Target, a CENP-V/GFA domain-containing protein from Pseudomonadota: MDEIFEGSCFCGRIHYRMRGRPMFIHCCHCTDCQQQTGGAFAINALIEAERVVIVKGEPVAVTMATDSGHPHDIYRCPQCQTALWSDYGRRRGMFFIRVSTLNRRAEFKPDVHIFTRSKVPWVRLPDDADVFEEYYSTKALWPPESLARREAARLKAGAER

Starting nanobody, numbered sequentially along its chain: QVQLQESGGGLVQAGGSLRLSCAASGRTDIIDSMAWFRQTPGKEREFVAAILLRLGITLYADSVKGRLTISRGNAKNTVSLQMNVLKPDDTAVYYCAALRNGDSDFYLYWGQGTQVTVSS

None of these binders was made or assayed, so every structure and outcome is a prediction.

## Mutant 1: S33D and L99P

The pair ranked lower than the starting baseline. In the binder, Ser33 of CDR1 had hydrogen-bonded to target Glu151, and Leu99 of CDR3 had rested against target Arg154 and Leu155. The mutant could not be placed reliably. Aspartate might repel Glu151 and proline might distort CDR3, but neither substitution was tested alone.

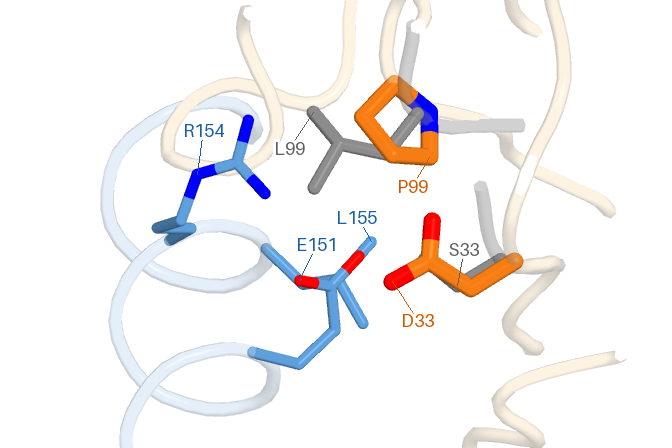
S33D and L99P overlaid on the baseline pose near Glu151, Arg154 and Leu155, with old side chains gray, new ones orange and target residues blue. Here and below, any dashes link polar atoms that lie close in one sampled model; the description keeps to bonds found in a majority of the models.

## Mutant 2: L108F

The predicted effect of L108F was negative. Leu108, in the binder's CDR3, had lain against the target's loop residues Gly158 and Ala159. With phenylalanine the binding mode became uncertain, perhaps because a rigid ring fitted poorly so close to the target backbone.

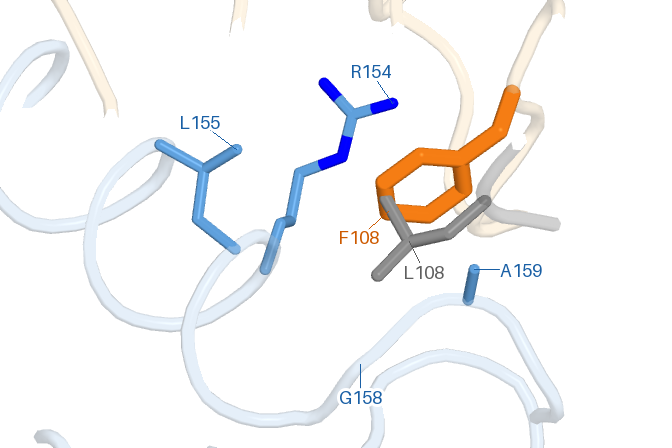
L108F beside target Arg154, Leu155, Gly158 and Ala159.

## Mutant 3: L59G

L59G ranked lower, and the starting design remained the baseline. The binder's CDR2 leucine had covered Ala148 and Ala152, a turn apart on a target helix. No dependable complex emerged with glycine. Alanines present a shallow nonpolar surface, which probably needed a side chain to reach and bury it.

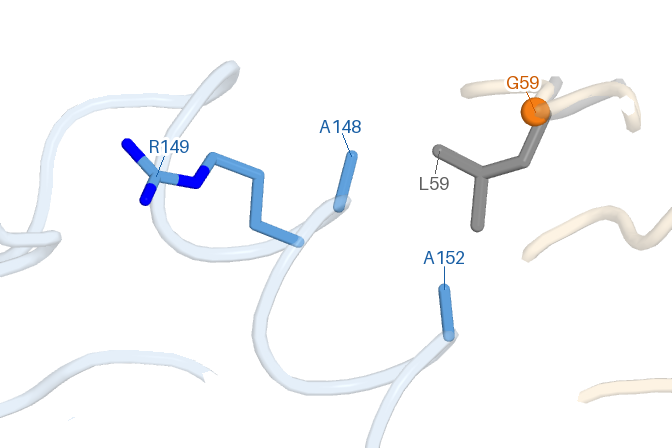
L59G overlaid on the baseline pose by target Ala148, Arg149 and Ala152.

## Mutant 4: L108I

This substitution ranked higher and became the baseline. Ile108 kept the contact with target Gly158 but not Ala159, and the pose shifted. Binder Asn101 gained a hydrogen bond and packing with target Glu151, while binder Asp32 no longer sat near that like charge.

In exchange, binder Glu44 approached target Glu160, and binder Ala35 and Leu99 left target Leu155 and Arg154, respectively. The benefit may have come from the repositioning more than from isoleucine's own contact.

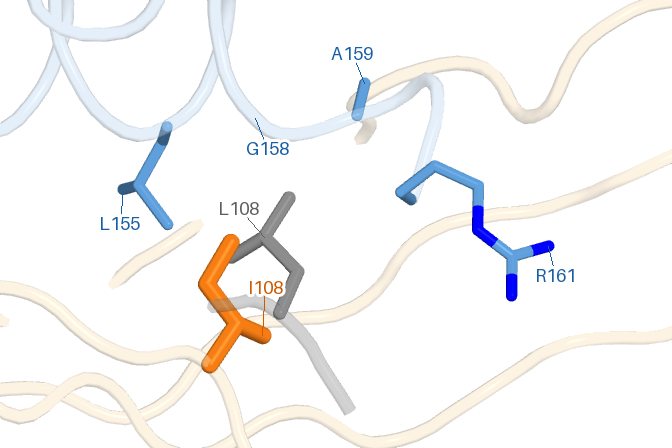
L108I with target Leu155, Gly158, Ala159 and Arg161.

## Mutant 5: S33G

S33G ranked far below the L108I baseline. The binder's serine had both touched and hydrogen-bonded to target Glu151, and without it the model found no convincing pose. Losing a hydroxyl that suited the carboxylate could explain this, as could a more flexible CDR1.

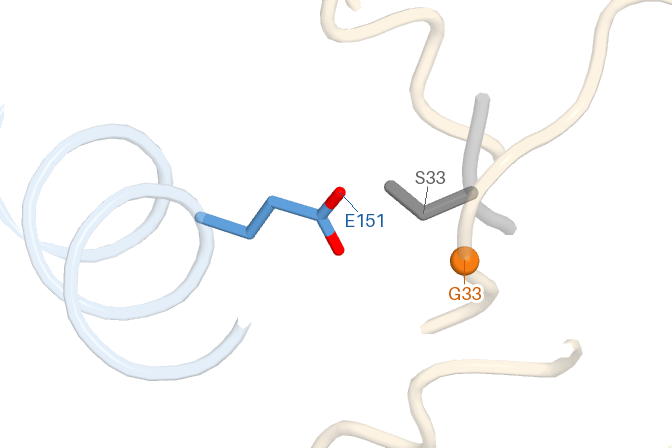
S33G next to target Glu151.

## Mutant 6: S33G and L55F

Together these had a negative predicted effect, though a smaller one than S33G alone. The binder again lost the hydroxyl facing target Glu151, and its CDR2 Leu55, which had leaned on target Pro144, became aromatic. Phenylalanine may have offset some of the damage, but the placement was too uncertain to show how.

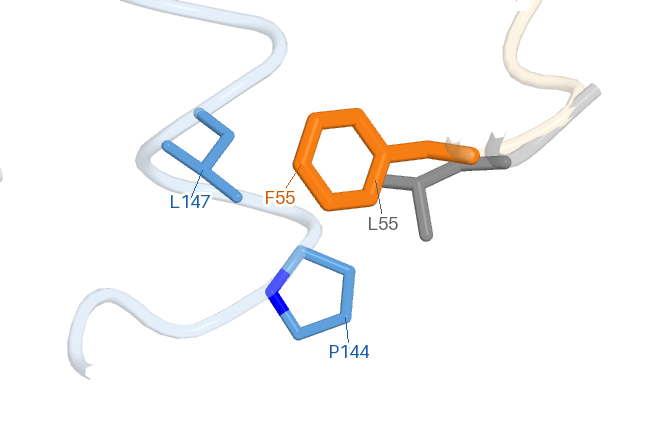
L55F overlaid on the baseline pose near target Pro144 and Leu147.

## Mutant 7: G102N and D103P

The predicted effect was strongly negative. In the binder's CDR3, Gly102 had only grazed target Lys139, Arg150 and Arg154, whereas Asp103 had hydrogen-bonded to both the side chain and backbone of target Thr138. No reliable pose remained. Proline could not have reproduced that polar grip, although asparagine may also have contributed.

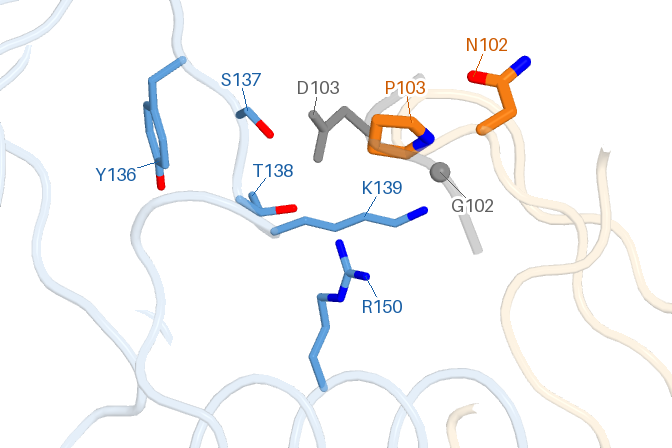
G102N and D103P near the target's Tyr136 to Lys139 stretch and Arg150.

## Mutant 8: D105E

D105E ranked about level with the baseline and was not kept. Neither acid held a lasting target contact from this CDR3 position, which probably made the extra length easy to accommodate. Elsewhere, binder Leu55 reached target Leu147, binder Asp103 reached target Tyr135, and binder Glu44 left target Glu160, all without a clear net benefit.

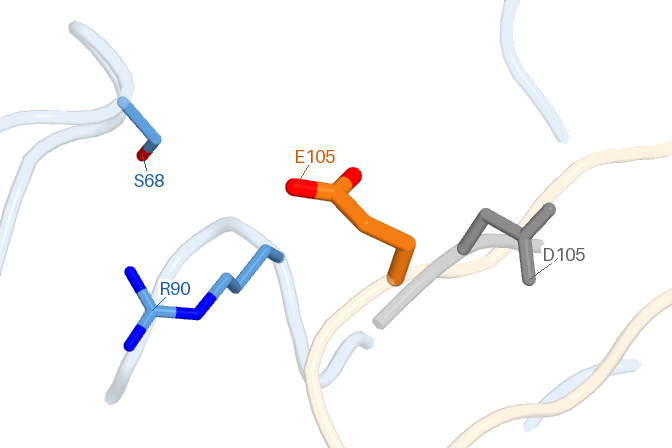
D105E with target Ser68 and Arg90.

## Mutant 9: N101R

Arginine at this position ranked much lower. The binder's Asn101 had hydrogen-bonded to target Glu151 and Arg154, with a backbone-mediated bond to Arg150. The mutant had no well-defined binding mode. Although arginine could in principle pair with Glu151, a long cation was probably unwelcome beside the target's own two arginines.

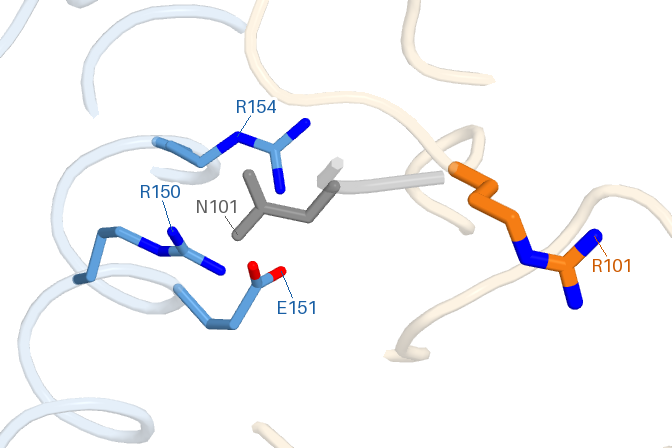
N101R among target Arg150, Glu151 and Arg154.

## Mutant 10: G102P and D103E

These substitutions had a large negative predicted effect. They replaced the binder's lightly engaged Gly102 and the Asp103 that held target Thr138, and the complex could no longer be modelled with confidence. Proline may have restricted the loop, or glutamate may have been too long for the same hydrogen bonds. Conserving the charge was not enough in this pairing.

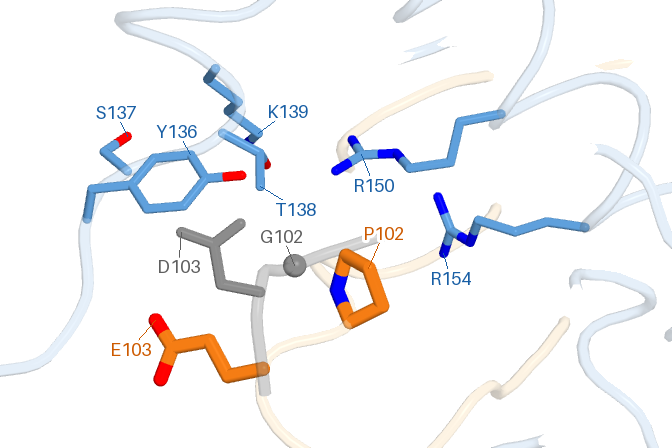
G102P and D103E near target Tyr136 to Lys139, Arg150 and Arg154.

## Mutant 11: G102D and S104H

The pair ranked higher and joined L108I in the baseline. Binder Ser104 had made no persistent contact, but His104 lay against target Arg91 and Tyr135 and hydrogen-bonded to Arg91. Where binder Gly102 had only brushed the surface, Asp102 made a backbone-mediated hydrogen bond with target Arg154.

Binder Asp105 gained a similar bond, Leu99 returned to Arg154, and Phe106 met target Gly158. Binder Asn101 lost its packing on target Glu151, and Glu44 moved away from target Glu160. A polar ring plausibly suited the arginine and tyrosine, and an acid the basic surroundings, but their contributions could not be separated.

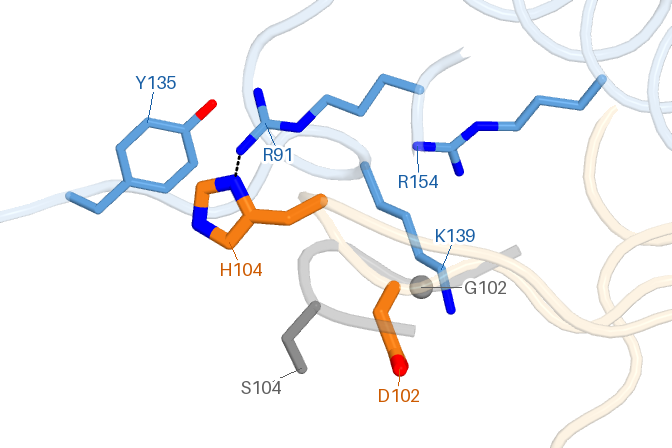
G102D and S104H with target Arg91, Tyr135, Lys139 and Arg154.

## Mutant 12: I57P and L59Y

This CDR2 mutant fell far below the new baseline. Binder Ile57 had spanned target Pro144 and Ala148, while proline scarcely reached Ala148. Tyr59 preserved leucine's contact with target Ala152. Binder Leu55 also lost target Pro144, and Phe106 lost Gly158. New packing from binder Phe47 on target Lys156 and Leu99 on Glu151 did not compensate. A looser hold around Pro144 was one plausible cause.

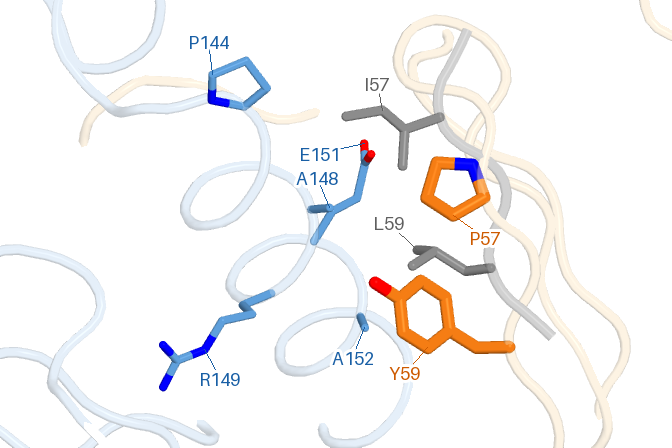
I57P and L59Y along target Pro144, Ala148, Arg149, Glu151 and Ala152.

## Mutant 13: L59H and L99Y

The predicted effect was again strongly negative. Binder Leu59 had covered target Ala152, and Leu99 had packed against target Arg154 and Leu155. With polar rings in both places, no trustworthy pose was found. Either ring may have been a poor match for surfaces that leucine had covered.

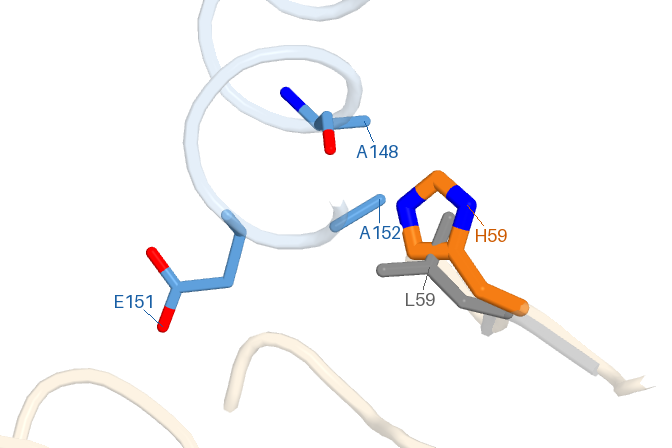
L59H overlaid on the baseline pose by target Ala148, Glu151 and Ala152.

## Mutant 14: D32S and L55I

This combination ranked far lower. Binder Asp32, in CDR1, had formed a salt bridge with target Lys139; serine instead hydrogen-bonded to target Glu151, on which binder Ser33 stopped packing. Ile55 retained leucine's contact with target Pro144. Binder Phe47, Leu59 and Leu99 gained contacts with target Lys156, Ala148 and Glu151, respectively. The missing salt bridge seemed the likelier cost, though it was not isolated.

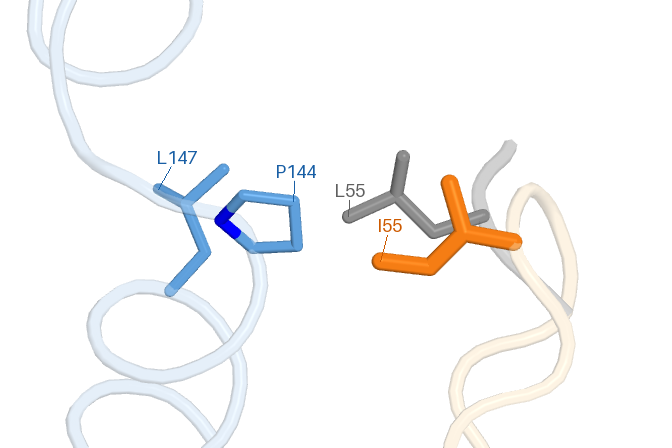
L55I beside target Pro144 and Leu147.

## Mutant 15: D105F

D105F had a negative predicted effect. Binder Asp105 had by now acquired a backbone-mediated hydrogen bond with target Arg154, whereas phenylalanine found no stable partner. Binder Leu99 traded target Arg154 for Glu151, and Phe106 lost target Gly158. Since glutamate had been tolerated on an earlier baseline, an acid may help seat this loop near the target's arginines.

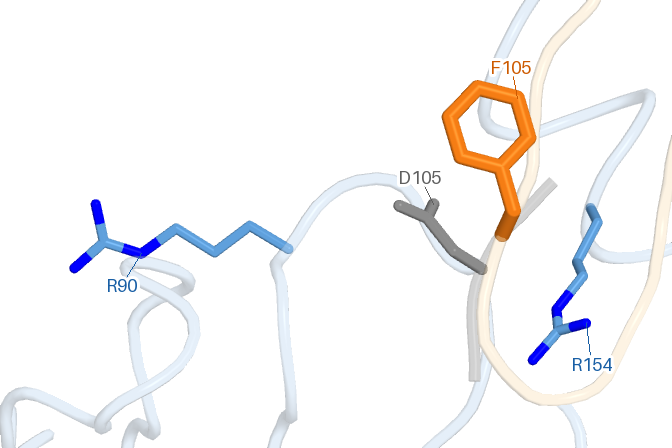
D105F near target Arg90 and Arg154.

## Mutant 16: N101L

N101L ranked higher and was carried into the baseline. The binder gave up asparagine's hydrogen bonds to target Glu151 and Arg154, and leucine settled against target Thr138 and Lys139 instead. Binder Arg45, Ala50 and Arg54 gained packing on target Ala159, Leu155 and Leu147, respectively. Binder Ser33 lost its packing on Glu151, and Ile57 left target Pro144 and Ala148.

Threonine's methyl group and lysine's carbon chain both offer nonpolar surface. Leucine could probably use it without introducing the positive charge that arginine had brought.

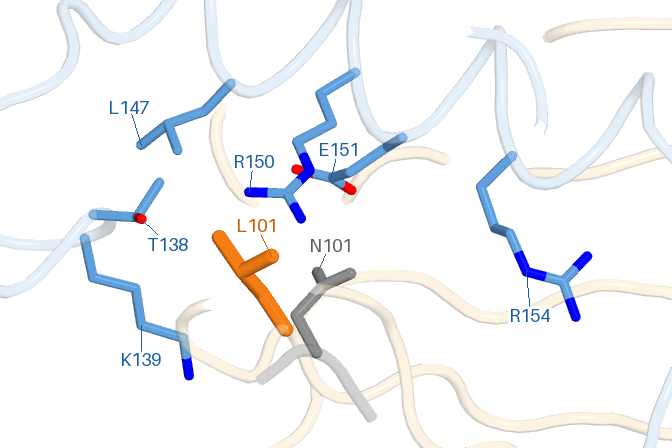
N101L with target Thr138, Lys139, Leu147, Arg150, Glu151 and Arg154.

## Mutant 17: S33A and D102G

The two substitutions ranked much lower. Binder Ser33 had been only just touching target Glu151, and alanine made no sustained contact. Binder Asp102 had no regular partner in this baseline, while glycine formed a backbone hydrogen bond with target Arg154.

The pose shifted, undoing the packing just gained by binder Arg45, Ala50 and Arg54. Instead, Arg54 bonded to the backbone of target Lys139, and binder Ile57 and Leu59 met target Ala148 and Glu151. The direct contacts at the substituted positions did not explain so large a drop.

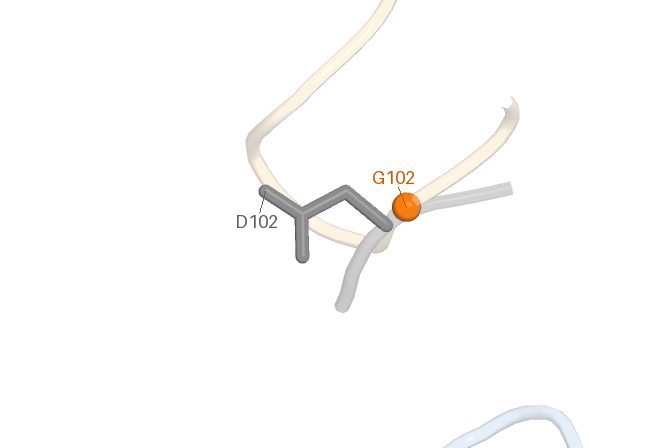
D102G, with no target residue close enough to be drawn.

## Mutant 18: I108E

The predicted effect of I108E was strongly negative, and the baseline stood. Binder Ile108 had made only glancing contact with target Arg154, yet glutamate left the pose unresolved. Repulsion from nearby target Glu160 was possible, as was the loss of a nonpolar side chain supporting CDR3.

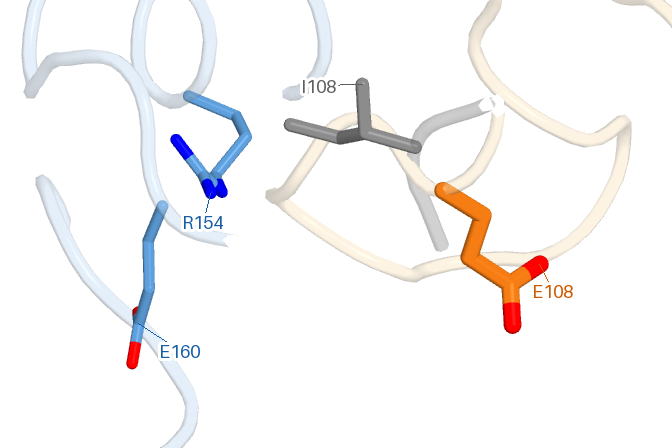
I108E overlaid on the baseline pose near target Arg154 and Glu160.

## Final design

Mutant 16 was the best overall, carrying N101L, G102D, S104H and L108I. It ranked far above the start, with moderate confidence in its predicted interface.

Final sequence: QVQLQESGGGLVQAGGSLRLSCAASGRTDIIDSMAWFRQTPGKEREFVAAILLRLGITLYADSVKGRLTISRGNAKNTVSLQMNVLKPDDTAVYYCAALRLDDHDFYIYWGQGTQVTVSS

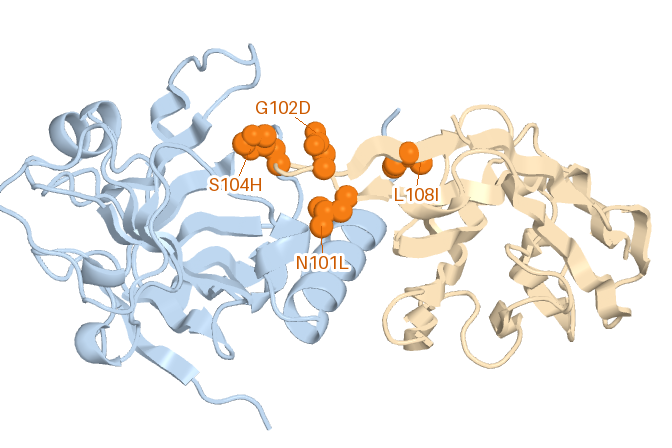
The final complex, with the target pale blue, the binder pale orange and side chains differing from the start as orange spheres.

## What the predictions favored

The predictions favored nonpolar cover along the target's helical face. Binder Leu55 lay on target Pro144, Leu52 on Ala148 and Leu59 on Ala152, while Phe37, Phe47, Ala50 and Leu99 gathered around target Leu155. The binder's framework, including Trp110, enclosed target Ala159.

Around this, they favored acids facing basic residues, with binder Asp32 paired to target Lys139 and Asp105 to Arg154. In CDR3, the preferred arrangement had Leu101 against target Thr138 and Lys139, Asp103 bonded to Thr138, and Phe106 over Arg150, Glu151 and Arg154. His104, by target Arg91 and Tyr135, was favored together with Asp102. Isoleucine was the best residue tried at binder position 108 despite its slight contact, and every mutant that replaced Ser33 ranked lower.

The predictions argued against glycine at binder positions 33 and 59, arginine at 101, phenylalanine at 105, and phenylalanine or glutamate at 108. Every mutant introducing proline into CDR2 or CDR3 also ranked lower, though each carried a second substitution.